Changing a minibinder against a bacterial DUF1810 protein

The binder covered a mostly helical surface of a bacterial DUF1810 domain-containing protein, where a hydrophobic patch of leucine, alanine and methionine lay beside a loop rich in charged residues. An 86-residue minibinder, it met this surface mainly through its second and third helices. All structures and binding outcomes here were predicted by computation, and none was measured.

Target sequence: MTSEDPHNLQRFLDAQNKKYVSALRELHNGKKLSHWIWYIFPQVAGLGHSSIAQEYAISSKEEASAYLSHEVLGSRLHECASALLPHKDKRVEDIMGFPDDLKLKSSMTLFARFC

Starting binder: MEIDLEKLTDEELQKLAKDYAKENGAEEYLPIFNQLMDAIRKGADEYEDEESKKSNRSWYLFFAKEFLIFIGEEALKKKKKKKKKN

A model of the two together, with the target as the first chain:
Amino acid sequence: MTSEDPHNLQRFLDAQNKKYVSALRELHNGKKLSHWIWYIFPQVAGLGHSSIAQEYAISSKEEASAYLSHEVLGSRLHECASALLPHKDKRVEDIMGFPDDLKLKSSMTLFARFC
Amino acid sequence: MEIDLEKLTDEELQKLAKDYAKENGAEEYLPIFNQLMDAIRKGADEYEDEESKKSNRSWYLFFAKEFLIFIGEEALKKKKKKKKKN
């Protein structure tokens, strides 16, 4: 057993492998249409009750820092958040819908808080 | 931009971005930018660890720079369209 991935960040890469392109496309197009919030904009542990929310929860400052420093995952988080910026006369809720608008903001707060 | 963004407070930086958007007729992009920066600032304000504040500041600066670059690129596109119509 190796400790090359002590937080099992691979789970995010696996989830994103099939969904990242479509998630980014929906953000660029200005409307979230499918379910990807938990592993594209990760949340702090303890907020969600579903198995998917718990599976992709961020459990520590160390995990959040590792996620954002990860060459692929960090770049993708920056890319997805930046994809929101070009939308004219919109708010985050217009793109994400409720309650995913709150989850996106909470994810940005999480990474700003612990990173 | 030749201003040293690292020396501006978060409030000064956000004001700079707002003023830059207004000068370039790009206020339509401000609502989302302001929401994202508010979320990032909330995280920074709630953390006392100096190392975390430093990491926070880098992320805040990243999105501010991305926005200013985007606004500058949009302003250039508008100037090109006006030249072609004239």

Each mutant was compared with the parent sequence, meaning the best design up to that point, and its changes were carried forward only if it improved on that parent. All changes were in the binder.

The first mutant, Leu36Trp/Ala39Ser/Phe67Glu, was predicted to destabilize the complex greatly. It could not be placed reliably on the target, leaving only the old contacts as clues. Binder Leu36 had lightly touched a hydrophobic patch including target Leu84, Leu85 and Met108, and binder Phe67 had grazed the same Leu85. Tryptophan may have crowded this patch, or glutamate may have brought an unpaired charge too near it.

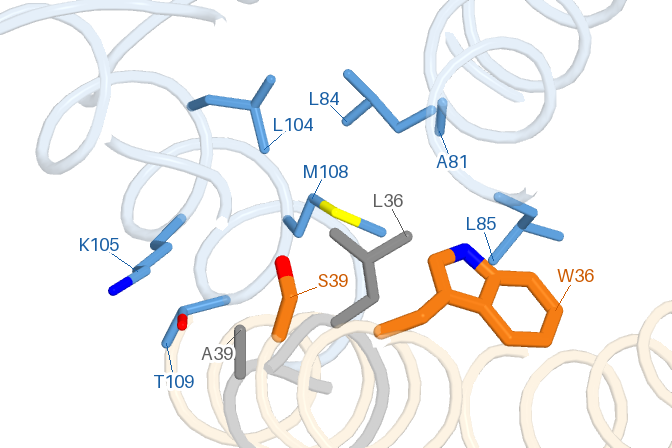
Leu36Trp/Ala39Ser laid onto the parent's pose near target Leu84, Leu85, Lys105 and Thr109, with old side chains gray, new ones orange and target residues blue. Throughout, dashed lines are the polar contacts of just the one model drawn; some don't hold up in repeat predictions, and the text doesn't count them.

For Ile32Val/Glu66Leu/Phe70Leu, the predicted effect was strongly negative, and no dependable bound structure emerged. Binder Ile32 had rested against target Leu84, Lys90 and Arg91, and binder Phe70 against target Pro86. Both replacements were smaller and may have loosened this packing, although the loss of charge at position 66 could also have mattered.

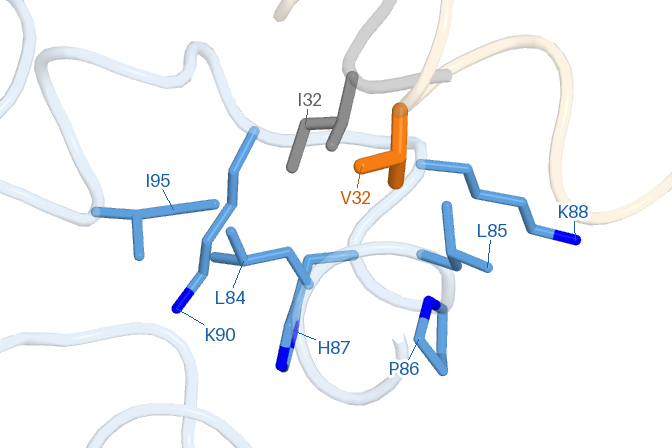
Ile32Val beside target Leu84, Leu85, Lys90 and Ile95.

Tyr29Phe/Ser52Val/Phe63Lys/Glu66Ala was predicted to destabilize the complex severely, and its position on the target was uncertain. Binder Phe63 had nestled against target His78, Ala81 and Met108. Lysine there was a plausible cause, since burying a charge strips away its water, and this largely nonpolar site offered no acidic partner in return.

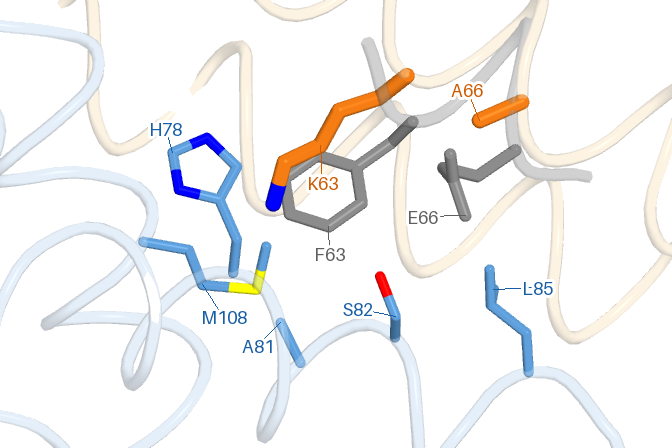
Phe63Lys/Glu66Ala overlaid on the parent's pose, with target His78, Ala81, Leu85 and Met108.

Tyr47Asn/Phe70His had a large negative predicted effect, with no trustworthy model of the complex. In a binder loop, Tyr47 had hydrogen-bonded to target Lys61 and leaned on target Arg113 and Phe114. The shorter asparagine may have failed to reach them, but its effect could not be separated from that of putting a more polar ring by target Pro86.

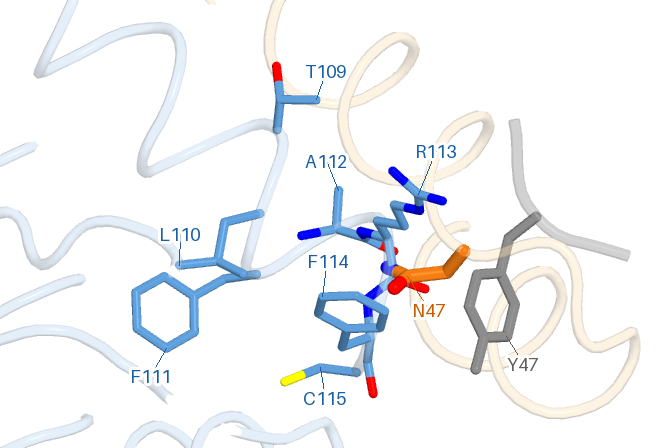
Tyr47Asn laid onto the parent's pose near target Ala112, Arg113 and Phe114.

With Lys42Tyr/Ser52Gln/Glu66Tyr, the complex was predicted to be much less stable, and its geometry was unresolved. Binder Lys42 had lain against target Thr109, while binder Glu66 had only brushed target Ser82 and Leu85. Rigid rings may have fitted poorly where flexible, charged chains had been, though such sparse contacts explained little.

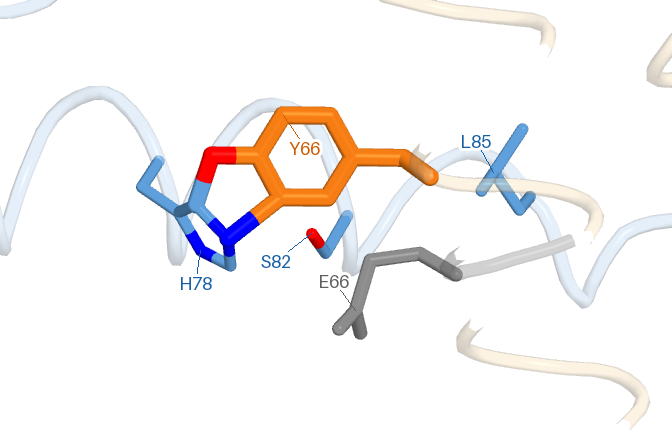
Glu66Tyr with target His78, Ser82 and Leu85.

The predicted effect of Ile32Thr/Glu51Lys/Ser55Ala/Phe63Met was sharply negative, and the binder found no convincing placement. Threonine put a hydroxyl where isoleucine had met target Leu84, alanine removed the hydroxyl of a serine that had bonded to the backbone of target Cys115, and methionine replaced a well-packed ring. Any of these could have contributed.

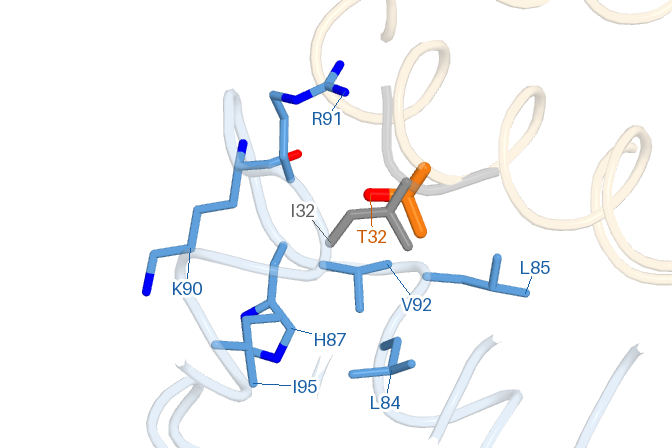
Ile32Thr superimposed on the parent's pose among target Leu84, Lys90, Arg91 and Val92.

Gln35Asn/Ile40Tyr/Lys42Ala/Asn56Arg was predicted to destabilize the complex substantially. Here the new contacts could be examined. Binder Asn35 kept the hydrogen bond to the backbone of target Val92 but lost the bond to target Glu93 and the packing against target Lys105, perhaps because it was a carbon shorter. Target Thr109 lost its contact with binder position 42 and its hydrogen bond to the backbone of binder Ala39. Gains around binder Ile32 and Leu36 apparently did not compensate.

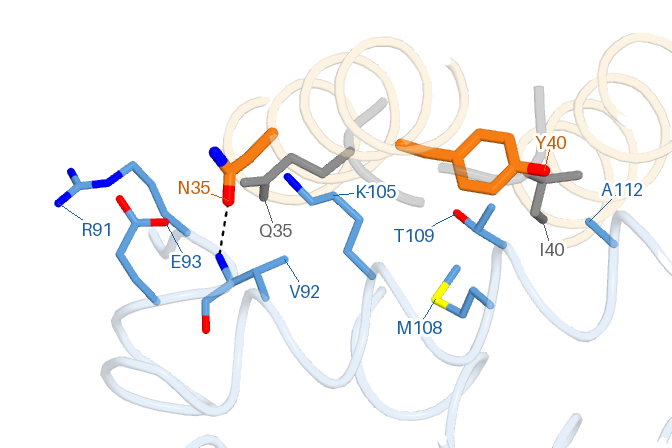
Gln35Asn/Ile40Tyr with target Val92, Glu93, Lys105, Met108 and Ala112.

Pro31Asn/Ser55His/Glu66Lys was predicted to stabilize the complex, and it became the parent sequence. The contacts did not show why: histidine touched target Cys115 and bonded to its backbone as serine had, while the other two positions stayed peripheral. Removing proline may have steadied the second helix, since proline cannot donate a backbone hydrogen bond, or the histidine ring may have covered more surface.

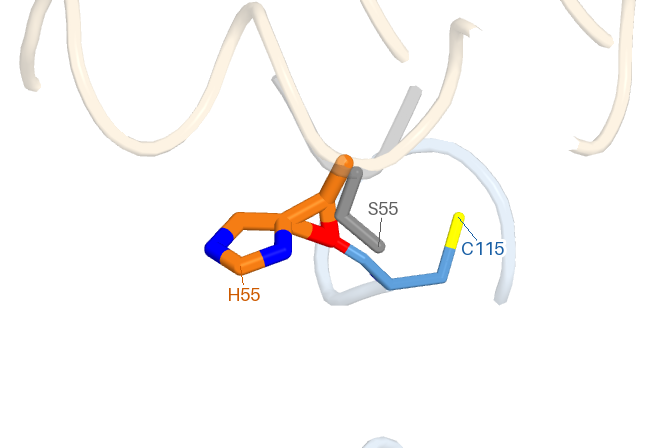
Ser55His next to target Cys115.

Phe33Asp/Gln35Arg/Gly43Asn had a strongly negative predicted effect and gave no reliable bound arrangement. Binder Phe33 had covered target Leu85, a poor partner for a charged aspartate. Arginine may also have upset the hydrogen bonds from binder Gln35 to target Val92 and Glu93, while adding positive charge near target Arg91 and Lys105.

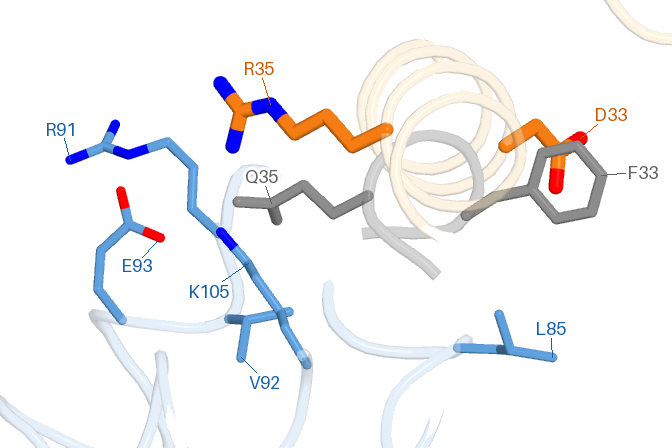
Phe33Asp/Gln35Arg laid onto the parent's pose near target Leu85, Arg91, Glu93 and Lys105.

Met1Leu/Glu28Gly/Ser52Gln left predicted stability about the same and was not kept. Binder position 28 lost its packing and salt bridge with target Lys88 but retained its bond to target Asp89, which ran between backbones and needed no side chain. Binder Gln52 gained a hydrogen bond to the backbone of target Arg113, while binder Lys78 came near the like-charged target Lys88. These differences may have been small or offsetting.

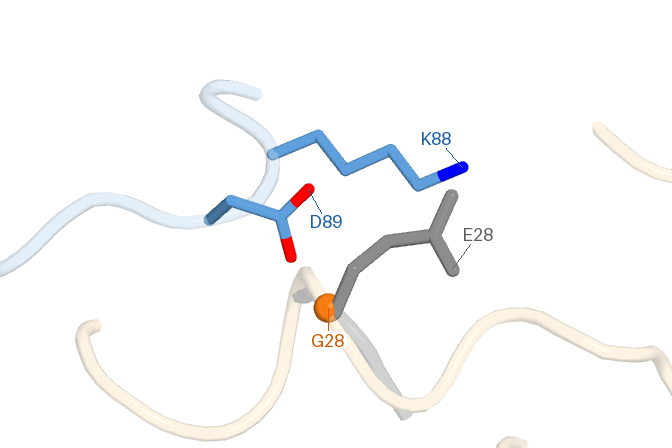
Glu28Gly beside target Lys88 and Asp89.

Leu36Ile/His55Ser was predicted to destabilize the complex markedly. Isoleucine, which branches closer to the backbone, met target Leu84, whereas leucine in this parent had met target Leu85 and Met108. The restored serine made no lasting contact with target Cys115. Binder Ile40 also parted from target Met108, and binder Trp59 from target Phe111, suggesting that both helices sat less snugly.

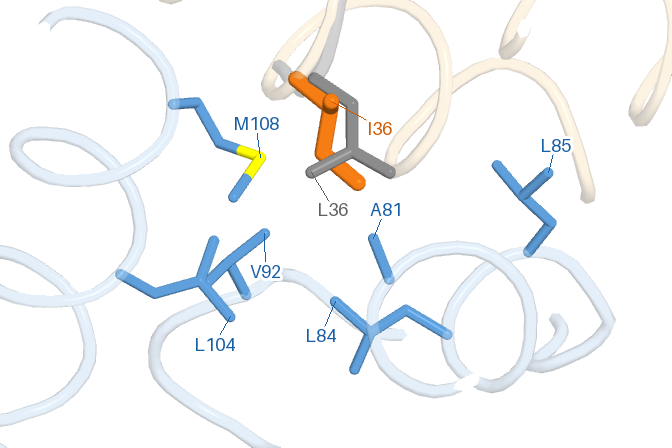
Leu36Ile among target Leu84, Leu85, Leu104 and Met108.

The predicted effect of Glu28Gly/Glu48Asp was roughly neutral, so the parent sequence stayed. Glycine again kept the backbone bond to target Asp89, binder position 48 stayed off the interface, and binder Asn31 settled against target Arg91. The salt bridge to target Lys88 thus appeared dispensable, as can happen when water competes for exposed charges.

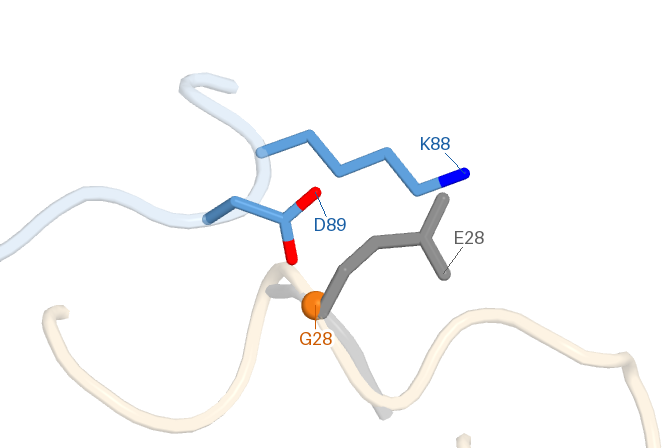
Glu28Gly with target residues Lys88 and Asp89.

For Tyr29Glu/Phe62Trp, a large destabilization was predicted, with the binding geometry left in doubt. Binder Tyr29 had lain across Pro86, His87 and Lys88 of the target loop, offering a broad face that glutamate lacked. Tryptophan may also have been too bulky where binder Phe62 had met target His78.

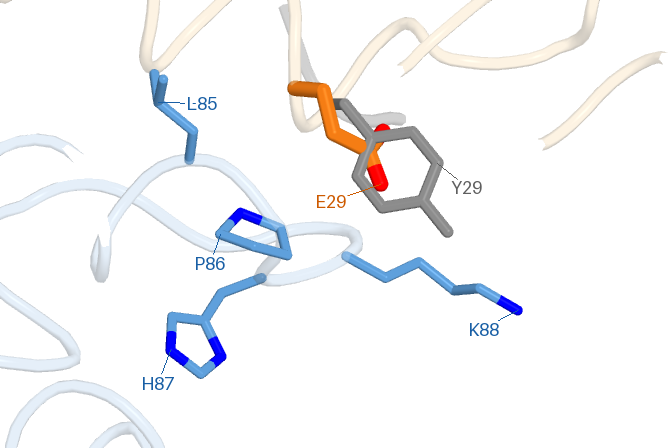
Tyr29Glu overlaid on the parent's pose by target Pro86, His87 and Lys88.

Leu36Phe/Ala44Ile/Tyr47His/Trp59Tyr had a heavily negative predicted effect and could not be positioned with confidence. Binder Trp59 had filled a mostly hydrophobic pocket of target Leu68, Leu77, His78, Met108, Phe111 and Ala112, hydrogen-bonding to the histidine. Tyrosine may have buried its hydroxyl there without a partner, and phenylalanine at position 36 may have crowded target Leu85 and Met108.

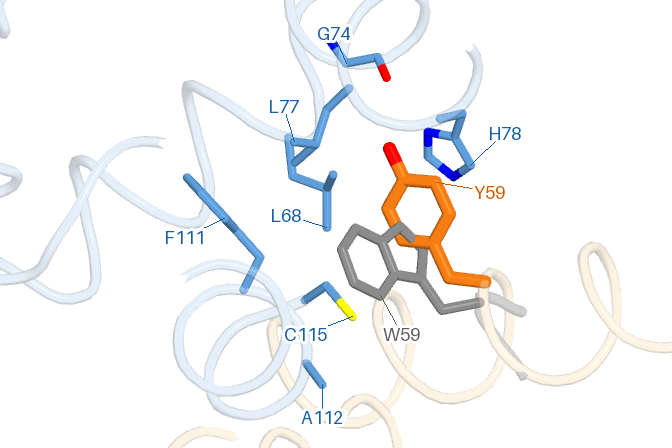
Trp59Tyr laid onto the parent's pose among target Leu68, Leu77, His78 and Phe111.

Gly43Ala/Trp59Phe had a positive predicted effect and became the new parent sequence. Alanine pressed against target Ala112 and Arg113, which glycine had only skimmed, and it is also the better helix former. Phenylalanine kept most of the pocket contacts, though it gave up target Leu77 and the hydrogen bond to target His78. Elsewhere, binder Phe67 closed onto target Leu85 and binder Glu28 lost its salt bridge. Neither change could be credited alone.

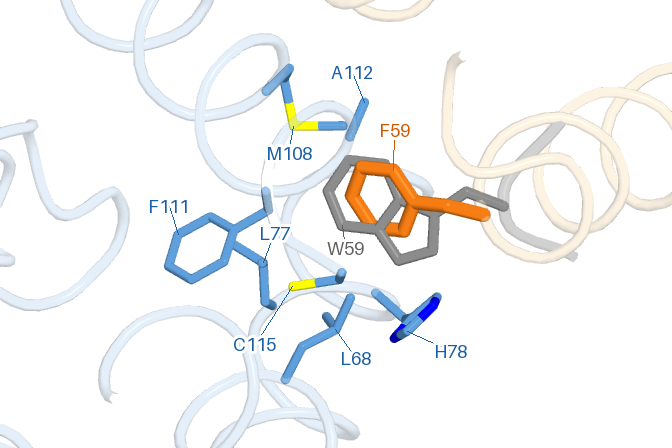
Trp59Phe surrounded by target Leu68, His78, Met108, Phe111 and Ala112.

Phe59Tyr/Phe70Trp was predicted to destabilize the complex greatly, and no credible bound model resulted. Binder position 59 had accommodated both tryptophan and phenylalanine, so a hydroxyl near target Leu68 and Phe111 seemed a likelier problem than ring size. Tyrosine had again come with another change, however, and the larger ring by target Pro86 may have shared the blame.

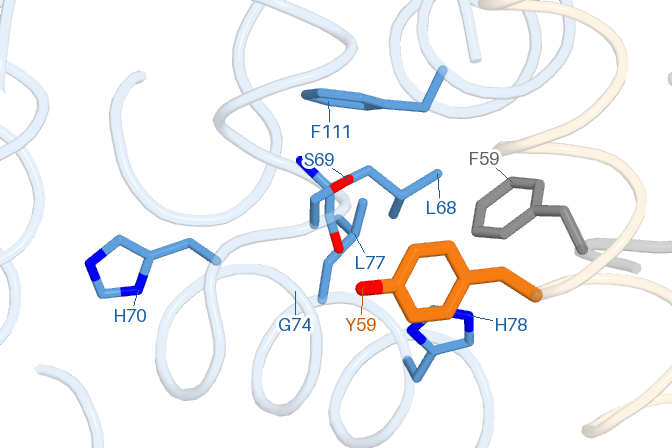
Phe59Tyr superimposed on the parent's pose near target Leu68, Leu77, His78 and Phe111.

Glu2Asn/Ser52Gln/Asn56Arg/Phe70His was predicted to stabilize the complex, and all four changes were kept. The contacts offered no clear reason. Binder Asn2 stayed away from the target, binder Gln52 and Arg56 only grazed target Arg113 and Ala112, respectively, and binder His70 rested on target Pro86 as phenylalanine had. Binder Glu46 even lost a salt bridge to target Arg113, and binder Phe67 its packing against target Leu85. Three of these changes had appeared in much poorer mutants, a reminder that a combination's outcome need not apply to each member.

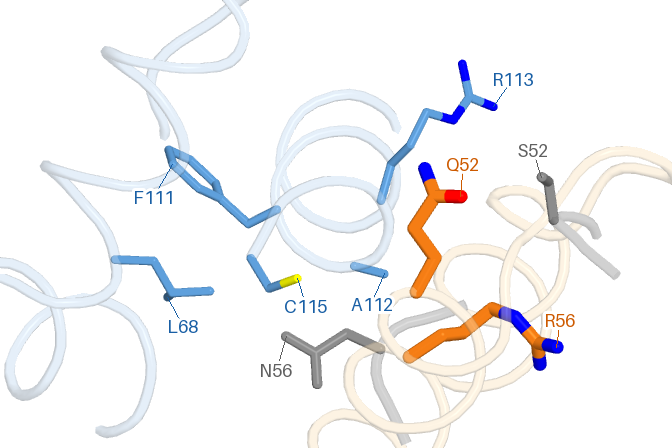
Ser52Gln/Asn56Arg near target Phe111, Ala112, Arg113 and Cys115.

That mutant was the best design overall, predicted to form a far more stable complex than the starting binder. It carried Glu2Asn/Pro31Asn/Gly43Ala/Ser52Gln/Ser55His/Asn56Arg/Trp59Phe/Glu66Lys/Phe70His.

Final binder: MNIDLEKLTDEELQKLAKDYAKENGAEEYLNIFNQLMDAIRKAADEYEDEEQKKHRRSFYLFFAKKFLIHIGEEALKKKKKKKKKN

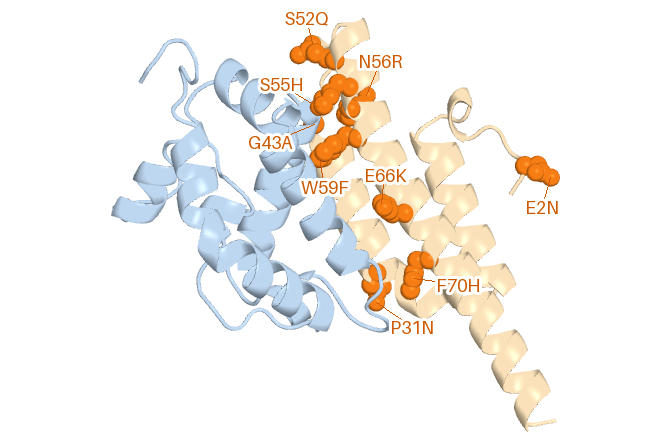
The whole final complex, with the target pale blue, the binder pale orange and side chains that differ from the start as orange spheres.

Against this target, the predictions favored a close-fitting hydrophobic center with hydrogen bonds at its edges. On the binder's third helix, that meant nonpolar aromatic rings at 59, 62 and 63 around target His78, with Phe59 reaching target Leu68 and Phe111. Histidine suited position 55, where it finally bonded to the backbones of target Phe111 and Phe114, and a single ring, histidine or phenylalanine, suited position 70 over target Pro86.

On the second helix, they favored tyrosine at 29 against the target loop, and isoleucine, phenylalanine and leucine at 32, 33 and 36 over target Leu84 and Leu85. Glutamine at 35 had the reach to bond with target Val92 and Glu93, while small alanines at 39 and 43, with isoleucine at 40, fitted along the target helix from Lys105 to Arg113. The salt bridge from position 28 appeared optional.

The predictions disfavored mutants that put charge at binder positions 29, 33, 63 or 67, tyrosine at 59, shorter side chains at 32 or 35, or a bulkier or differently branched one at 36. Because every mutant combined several changes, each of these preferences remained an inference.